A leucine on a beta strand lay at the middle of the site, offering a greasy handhold between a lysine and an arginine, with a helix close by. The target was a BLUF domain protein from Alphaproteobacteria, and the binder was a nanobody. Every structure and every effect on binding described here came from computation, with no experiment behind it.

Target sequence: MHRFVYVSTAKQDLTAQQIADIAGACHRNNRRAGLTGMLVAHQGRFLHILEGDEAAIRRRAEKIQHDPRHGDFKVLQAREIQMRAFLDWVFVHETPAALPLFGGVKVQPLRALLPINSPLRGRDLTVRHLVRDFLASFKQLLAA

Starting nanobody: EVQLVESGGGLVQAGGSLRLSCVASGIIIRNRLMAWYRQPPGNERDWVATIYLDDIFYADSVKGRFTVSRDNAKNTLYLQMNSLEPEDTATYYCWDFRRAIWGQGTLVTVSS

Here is the predicted structure of the unmutated complex.
């Protein structure tokens, strides 16, 4: 069983419909492939966490890398794991109520991820540190 | 203020070796998530390797040939490149995840 963690950047501002379409496609495809994890979308940047079968992860990552709506793909972790950090797949966005999401997509607001002990960061210490560091890369998110 | 400076690039024949350095200032690299990337001429940047805490991850194309290390005393990240191939020709960049900054790059040319 494997985990891939990577970040990417939208090449242009995405509409609410486009973000909802991405979340819906990820939900549908990841569930069919038995993949768990998280997608965080904020200010045109994405943090992707995928756990499951290595071949399934590689196929999903390849399709995502070839999506022309984003680029600047960066791998943060790529390893074999003994235990999942995430039991399901969840989408995290700053204002999920503003998105035209369709049924079945598990979604949480970005503010639910901000506490250092948030259970949304998963059960693996290295993943929790990666989420912390992703959030810290935004100037306004951690400003007092 | 925060700066990454790569060095050690040059011209080398296939099968040769080079060691690249990335000297950091304005940050302490100990335990940080840092990475090496490369940009072949006319192409986008490709992931080479990532180091975070005690873990190091490599792209399949370089695994077994390249080794990442860091010297905390010199605040320097290294990329040891062995068994170089013409396909390794690229500008190599050091990257820091938390600050989202790149170095200026160092050119590696592998001739056949």
């Amino acid at each position: 069983m494997h985990r891939f963690v990577y970040v990417s950047t939208a090449k242009q501002d995405l509409t609410a419909q486009q973000i909802a379409d991405i979340a819906g496609a990820c939900h549908r495809n990841n569930r069919r492939a038995g993949l768990t994890g998280m997608l965080v979308a904020h200010q045109g940047r994405f943090l992707h966490i995928l756990e499951g079968d290595e071949a399934a992860i590689r196929r999903r990552a390849e399709k995502i890398q070839h999506d022309p709506r984003h680029g600047d793909f960066k791998v943060l972790q790529a390893r074999e794991i003994q235990m999942r950090a995430f039991l399901d797949w969840v989408f995290v966005h700053e204002t999920p109520a503003a998105l035209p999401l369709f049924g079945g997509v598990k979604v949480q607001p970005l503010r639910a991820l901000l506490p250092i002990n948030s259970p949304l960061r998963g059960r693996d210490l290295t993943v929790r540190h990666l989420v912390r560091d992703f959030l810290a890369s935004f100037k306004q998110l951690l400003a007092a | 203020e925060v700066q990454l400076v790569e060095s050690g690039g040059g011209l080398v024949q296939a099968g040769g070796s080079l060691r690249l350095s990335c000297v950091a200032s304005g940050i302490i690299i100990r335990n940080r998530l840092m990475a090496w990337y490369r940009q072949p001429p006319g192409n986008e940047r490709d992931w080479v390797a990532t180091i975070y805490l005690d873990d190091i991850f490599y792209a399949d194309s370089v695994k077994g040939r390249f080794t990442v290390s860091r010297d905390n005393a010199k605040n320097t990240l290294y990329l040891q490149m062995n068994s170089l191939e013409p396909e390794d020709t690229a500008t190599y960049y050091c990257w820091d995840f938390r600050r989202a900054i790149w170095g200026q790059g160092t050119l590696v040319t592998v001739s056949s």

Residues are numbered sequentially along each chain, not by an antibody scheme. In the starting model, that leucine, the target's Leu76, was surrounded by the binder's Leu33, Thr50, Trp95 and Phe97. The binder's Tyr52 reached the helix, while its Asp55 and Asp60 formed salt bridges with the target's Arg79 and Arg58, respectively. Each round made substitutions in the best design so far, called the reference.

Round 1 combined F57L and F97E, and the variant's predicted grip on the target was far looser. The binder's Phe57 had rested along target residues Gln77 to Arg79, and Phe97 against the target's Val7, Leu76, Asp133 and Phe134. No reliable pose emerged. A carboxylate would plausibly suffer in that oily patch beside an aspartate, but the two changes were not separated.

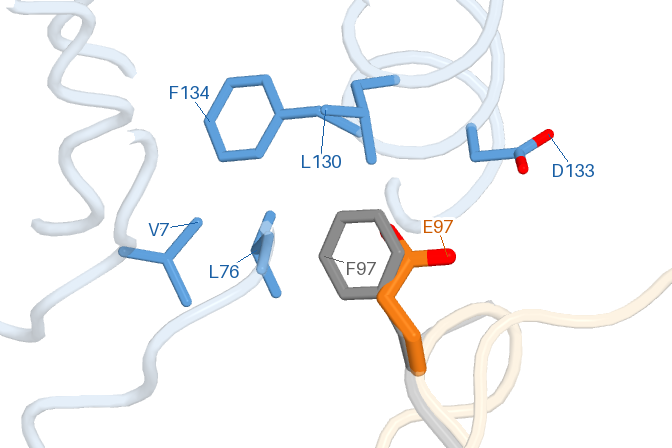
F97E overlaid on the earlier pose near target Val7, Leu76 and Phe134, with the old side chain gray, the new one orange and target residues blue. Dashes in these pictures mark polar contacts in a single prediction; the discussion ignores those that don't recur across predictions.

Round 2 paired R30S with R99K, which was expected to weaken the complex greatly. Neither binder arginine had touched the target consistently, and the variant could not be placed with confidence, so the contacts did not explain the loss.

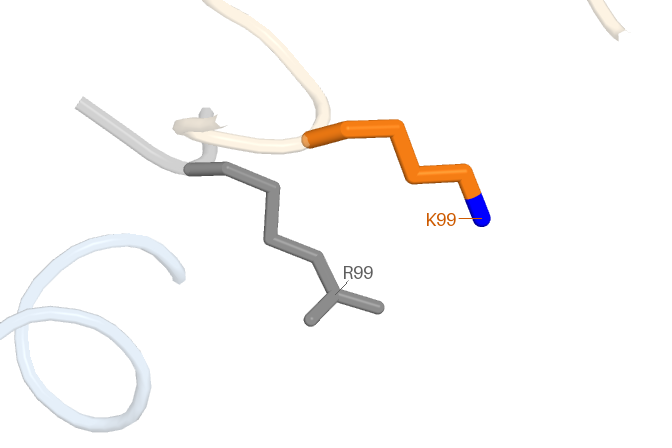
R99K, with no target residue near enough to draw.

Round 3 tried F57I, and its computed effect on binding was negative. A branched side chain replaced the flat ring that had lain over the target's Gln77, Ala78 and Arg79. Isoleucine may have fitted that strand less well, though its position was uncertain.

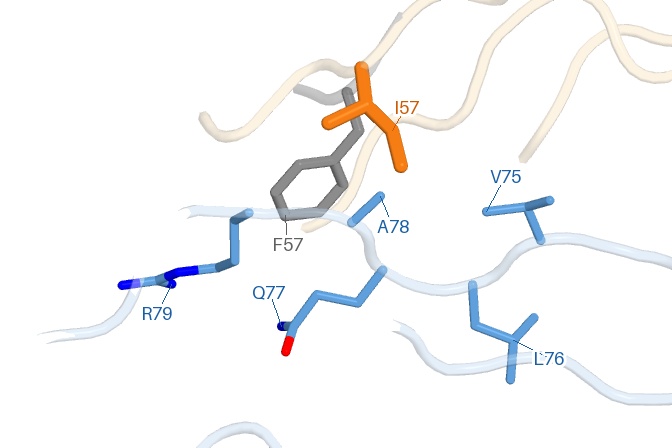
F57I beside the target strand from Val75 to Arg79.

In round 4, F97R and R98S made the nanobody bind far worse in the prediction. The binder's Phe97 had occupied a largely hydrophobic patch, whereas Arg98 had only grazed the target's Asp133 and Ala136. Putting a charge in place of the ring was a plausible cost, but with two changes and no dependable pose, blame could not be assigned.

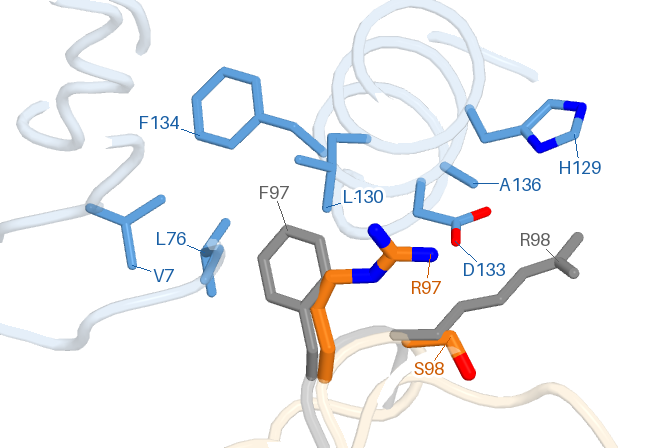
F97R and R98S overlaid on the earlier pose near target Leu76, Asp133, Phe134 and Ala136.

When round 5 introduced L33H and Y52F, modelled binding declined sharply. The binder's Leu33 had touched the target's Leu76, and Tyr52 had leaned on the target's His129 and Leu130 while hydrogen-bonding to Asp133. The new arrangement was unresolved. Histidine's polarity, the missing tyrosine hydroxyl or both could have been responsible.

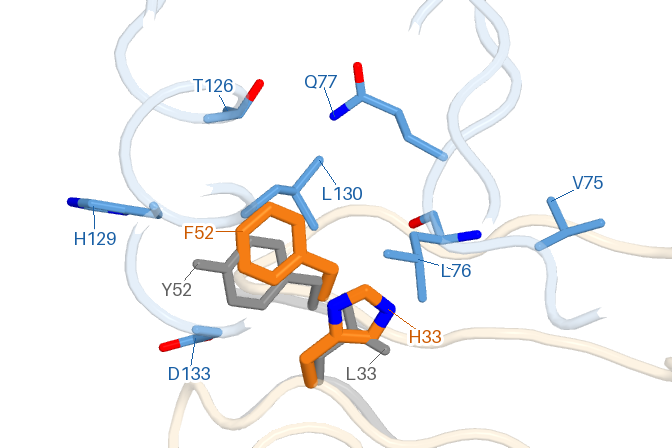
Y52F and L33H with target Leu76, His129, Leu130 and Asp133.

Round 6, with T50Y and W95Q, was predicted to leave the nanobody binding much less tightly. The binder's Thr50 had hydrogen-bonded to the backbone of the target's Val75, and Trp95 had covered the target's Lys74 and Leu76. No convincing complex resulted. Tyrosine may have crowded the strand, and glutamine offered less nonpolar surface than tryptophan.

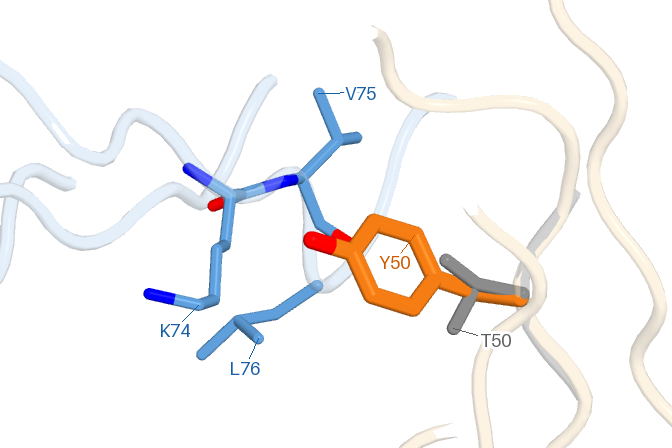
T50Y overlaid on the earlier pose beside target Lys74, Val75 and Leu76.

In round 7, the R98L variant's computed grip was far looser. The binder's Arg98 had merely brushed the target's Asp133 and Ala136, and the leucine version had no trustworthy pose. Losing a positive charge near an aspartate might have mattered, but such light contact explained little.

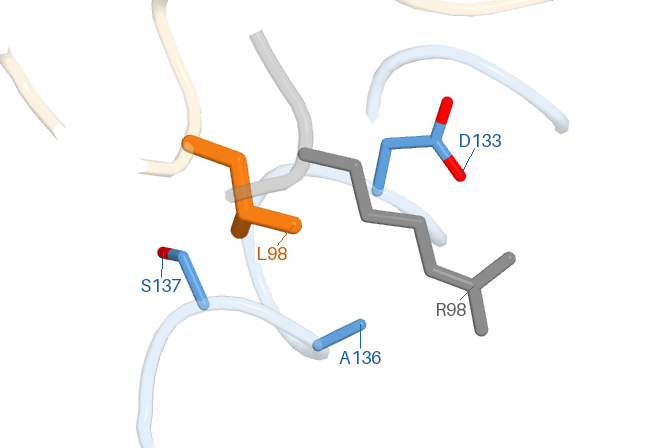
R98L near target Asp133, Ala136 and Ser137.

Round 8 brought L33V, which was expected to weaken the complex severely. Valine kept the hydrophobic character of the binder's Leu33 but shortened its reach, perhaps too much to meet the target's Leu76. The model was too uncertain to confirm a gap.

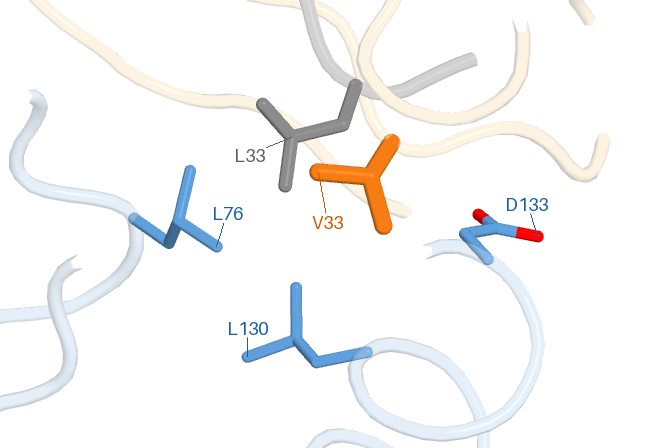
L33V with target Leu76, Leu130 and Asp133.

Round 9 tested D55E, and its predicted effect on binding was strongly positive. Glutamate kept the salt bridge to the target's Arg79, and the binder's Tyr52 gained a hydrogen bond to the backbone of the target's Leu130. The extra methylene may have let the CDR2 loop settle against the helix without giving up the charge pair. This variant became the reference.

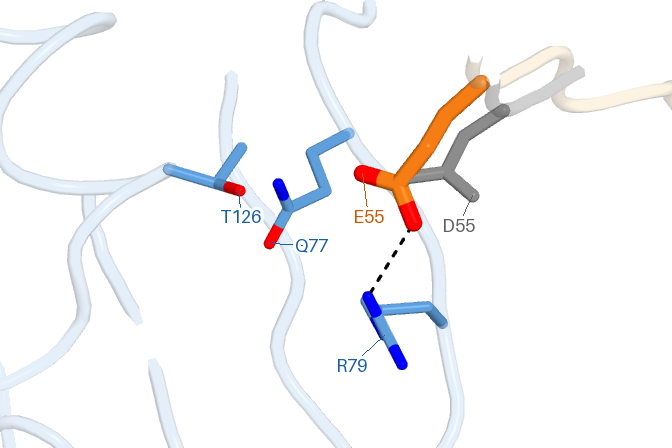
D55E with target Gln77, Arg79 and Thr126.

In round 10, R98L, now alongside Glu55, made the nanobody a far worse predicted binder. Its Arg98 had only skimmed the target's Ala136 and Ser137, and the variant again lacked a credible placement. The contacts left the size of the loss unexplained.

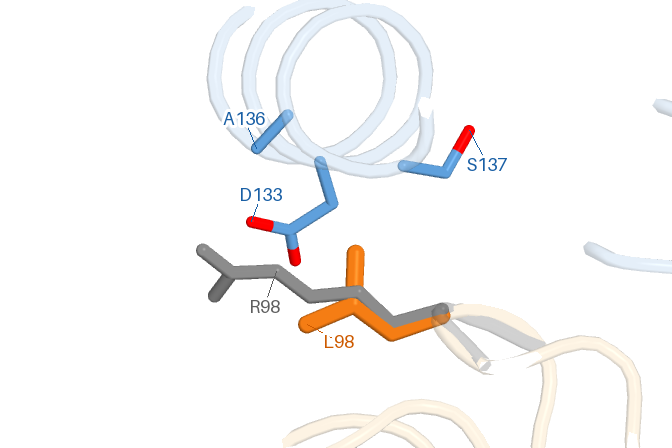
R98L overlaid on the earlier pose near target Asp133, Ala136 and Ser137.

When round 11 put F57L into the reference, computed binding fell steeply. The binder's Phe57 had lain against the target's Gln77 and Arg79, and no firm pose was found with leucine. As with isoleucine, a branched hydrocarbon seemed a poor match for this stretch of strand.

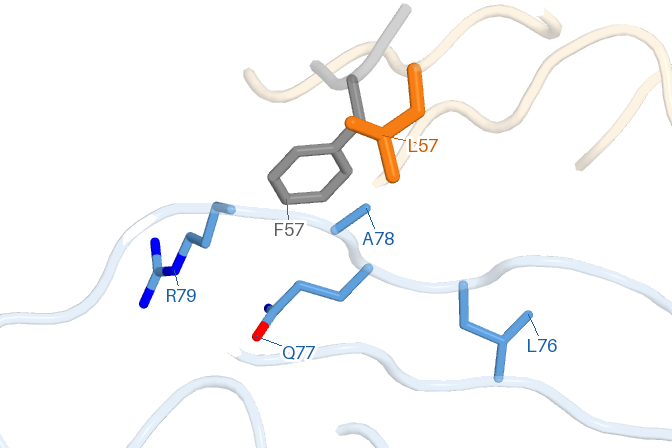
F57L beside target Gln77, Ala78 and Arg79.

Round 12's L33D was predicted to leave the nanobody holding on much less tightly. Its new contacts could not be established. Aspartate, like valine, offered the target's Leu76 less nonpolar surface than leucine had, and it added a charge that was probably costly to bury.

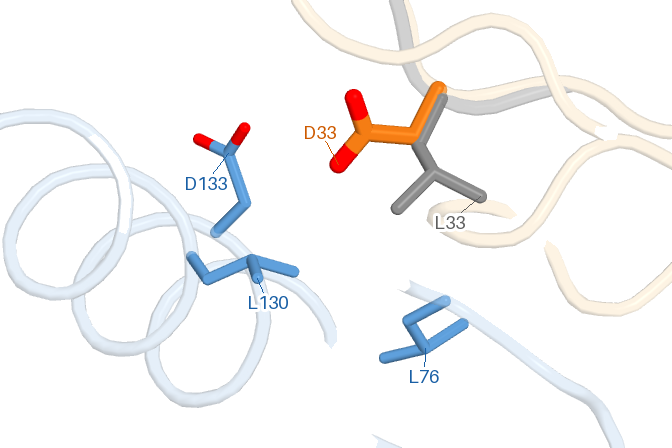
L33D overlaid on the earlier pose near target Leu76, Leu130 and Asp133.

In round 13, the F97Y variant's modelled grip was far looser. The ring still met the target's Val7, Leu76 and Asp133, traded packing against Phe134 for Leu130, and gained hydrogen bonds to the backbones of both. Meanwhile, the binder's Tyr52 lost its bonds to the target backbone at His129 and Leu130. Accommodating the new hydroxyl may have disturbed a better arrangement next door.

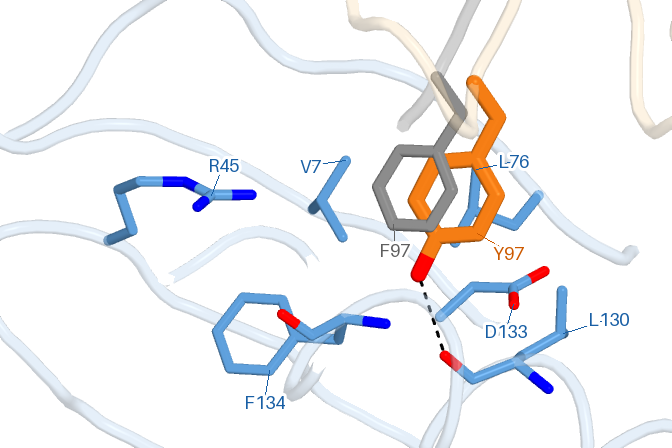
F97Y among target Val7, Leu76, Leu130, Asp133 and Phe134.

Round 14 joined L53F with E55D, a pair expected to weaken the complex. The binder's Phe53 rested on the target's His129, which Leu53 had scarcely reached, and Asp55 kept the salt bridge to the target's Arg79. Undoing the favorable D55E substitution probably outweighed anything the ring added.

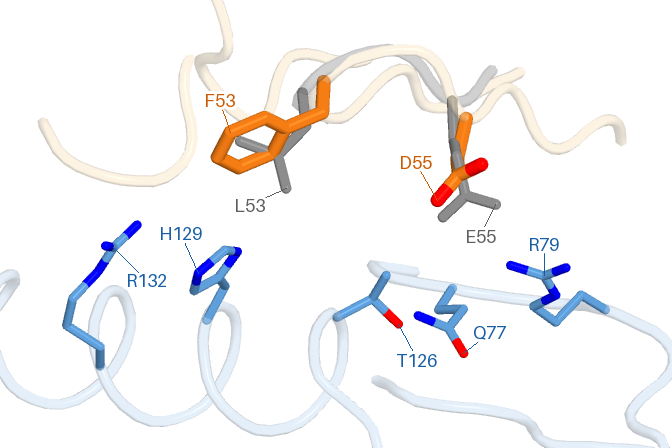
E55D and L53F with target Arg79, His129 and Arg132.

Round 17 aside, the numbering simply continued with round 15 and Y52R, whose computed effect on binding was strongly negative. The binder's Tyr52 had nestled among the target's Thr126, His129, Leu130 and Asp133, hydrogen-bonding to both the helix backbone and Asp133. Arginine gave no reliable pose, suggesting that a complementary charge could not replace the ring and its hydroxyl.

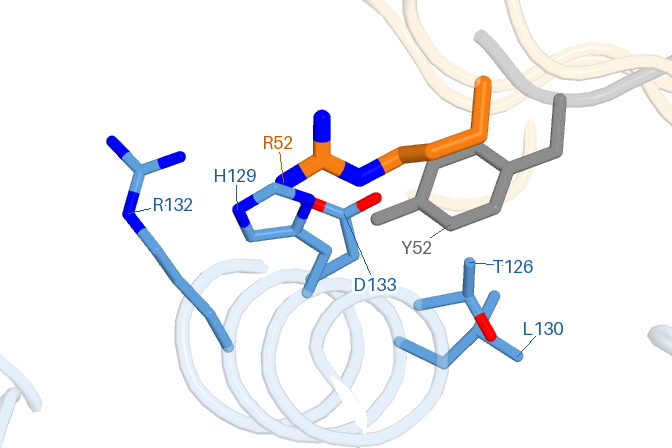
Y52R near target Thr126, His129, Leu130 and Asp133.

In round 16, N31T made the nanobody bind far worse in the model. The binder's Asn31 had no persistent target contact, and the variant's placement was doubtful. A change in the shape of CDR1 was possible, but the contacts offered no explanation.

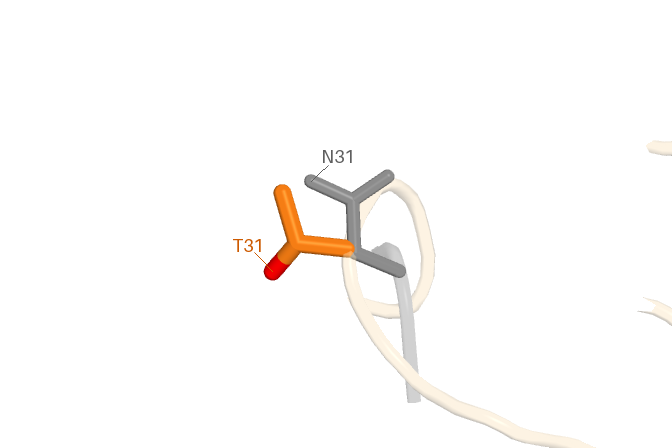
N31T, with no target residue within drawing range.

When round 17 introduced L53Y and E55D, predicted binding improved. The binder's Tyr53 lay against the target's His129 and hydrogen-bonded to Arg132. Its Asp55 now only grazed the target's Arg79 and Thr126, and its Tyr52 lost contact with that threonine. This variant differed from round 14's by a single hydroxyl, pointing to the Arg132 bond as the likely benefit. Both substitutions entered the reference.

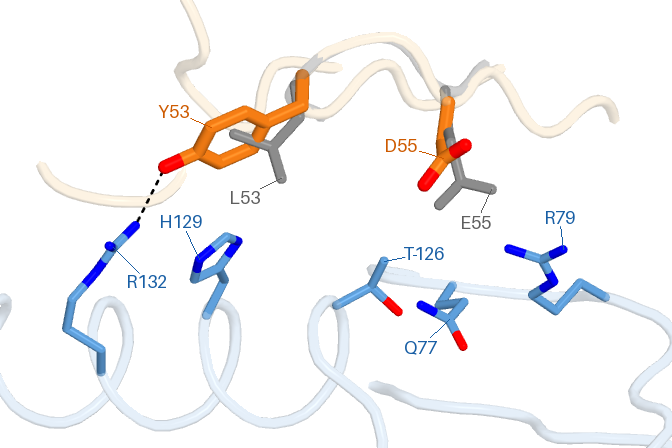
E55D and L53Y with target Arg79, Thr126, His129 and Arg132.

Round 18's F57S was predicted to leave the nanobody binding more tightly. Where phenylalanine had covered the target's Gln77 and Arg79, serine touched Gln77 and Ala78 and hydrogen-bonded to the Ala78 backbone. The binder's Trp47 and Tyr52 regained contact with the target's Ala78 and Thr126, respectively, and its Asp55 bonded to the target's Gln77. A small polar side chain apparently allowed a snugger fit, with a bond that neither leucine's nor isoleucine's could offer. The substitution was kept.

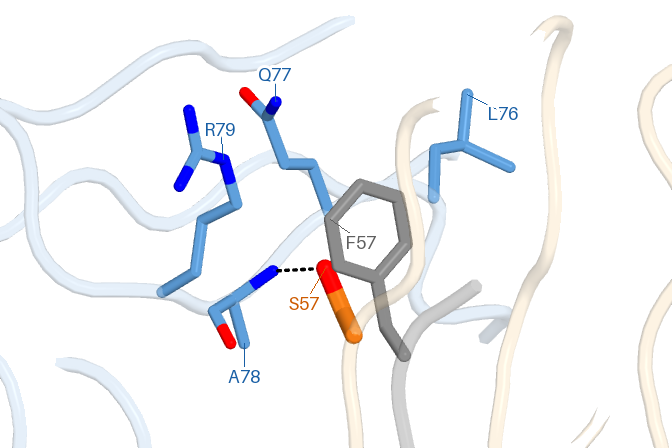
F57S beside target Leu76, Gln77, Ala78 and Arg79.

The best design overall carried L53Y and F57S, with position 55 back at aspartate. It was predicted to bind far better than the start, with a confidently modelled interface.

Final nanobody: EVQLVESGGGLVQAGGSLRLSCVASGIIIRNRLMAWYRQPPGNERDWVATIYYDDISYADSVKGRFTVSRDNAKNTLYLQMNSLEPEDTATYYCWDFRRAIWGQGTLVTVSS

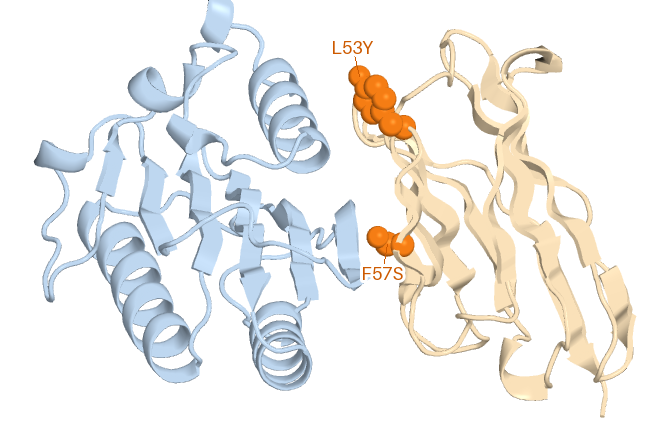
The final complex, with the target pale blue, the binder pale orange and the side chains changed by L53Y and F57S as orange spheres.

The predictions favored a binder that enclosed the target's Leu76 with Leu33, Thr50, Trp95 and Phe97, while its Tyr37 and Thr50 hydrogen-bonded to the strand's backbone. Along the helix, they favored tyrosines at binder positions 52 and 53, each supplying a ring and a hydrogen-bonding group. Binder position 57 did best with a small, polar serine. An acid at binder position 55 paired with the target's Arg79; glutamate beat aspartate in the starting design but was never tried with Tyr53 or Ser57.

In the binder, the predictions disfavored shortening or charging Leu33, adding polarity to Phe97, replacing Tyr52 and putting branched hydrocarbons at position 57. They also favored keeping its Asn31 and Arg98, however little those residues touched the target.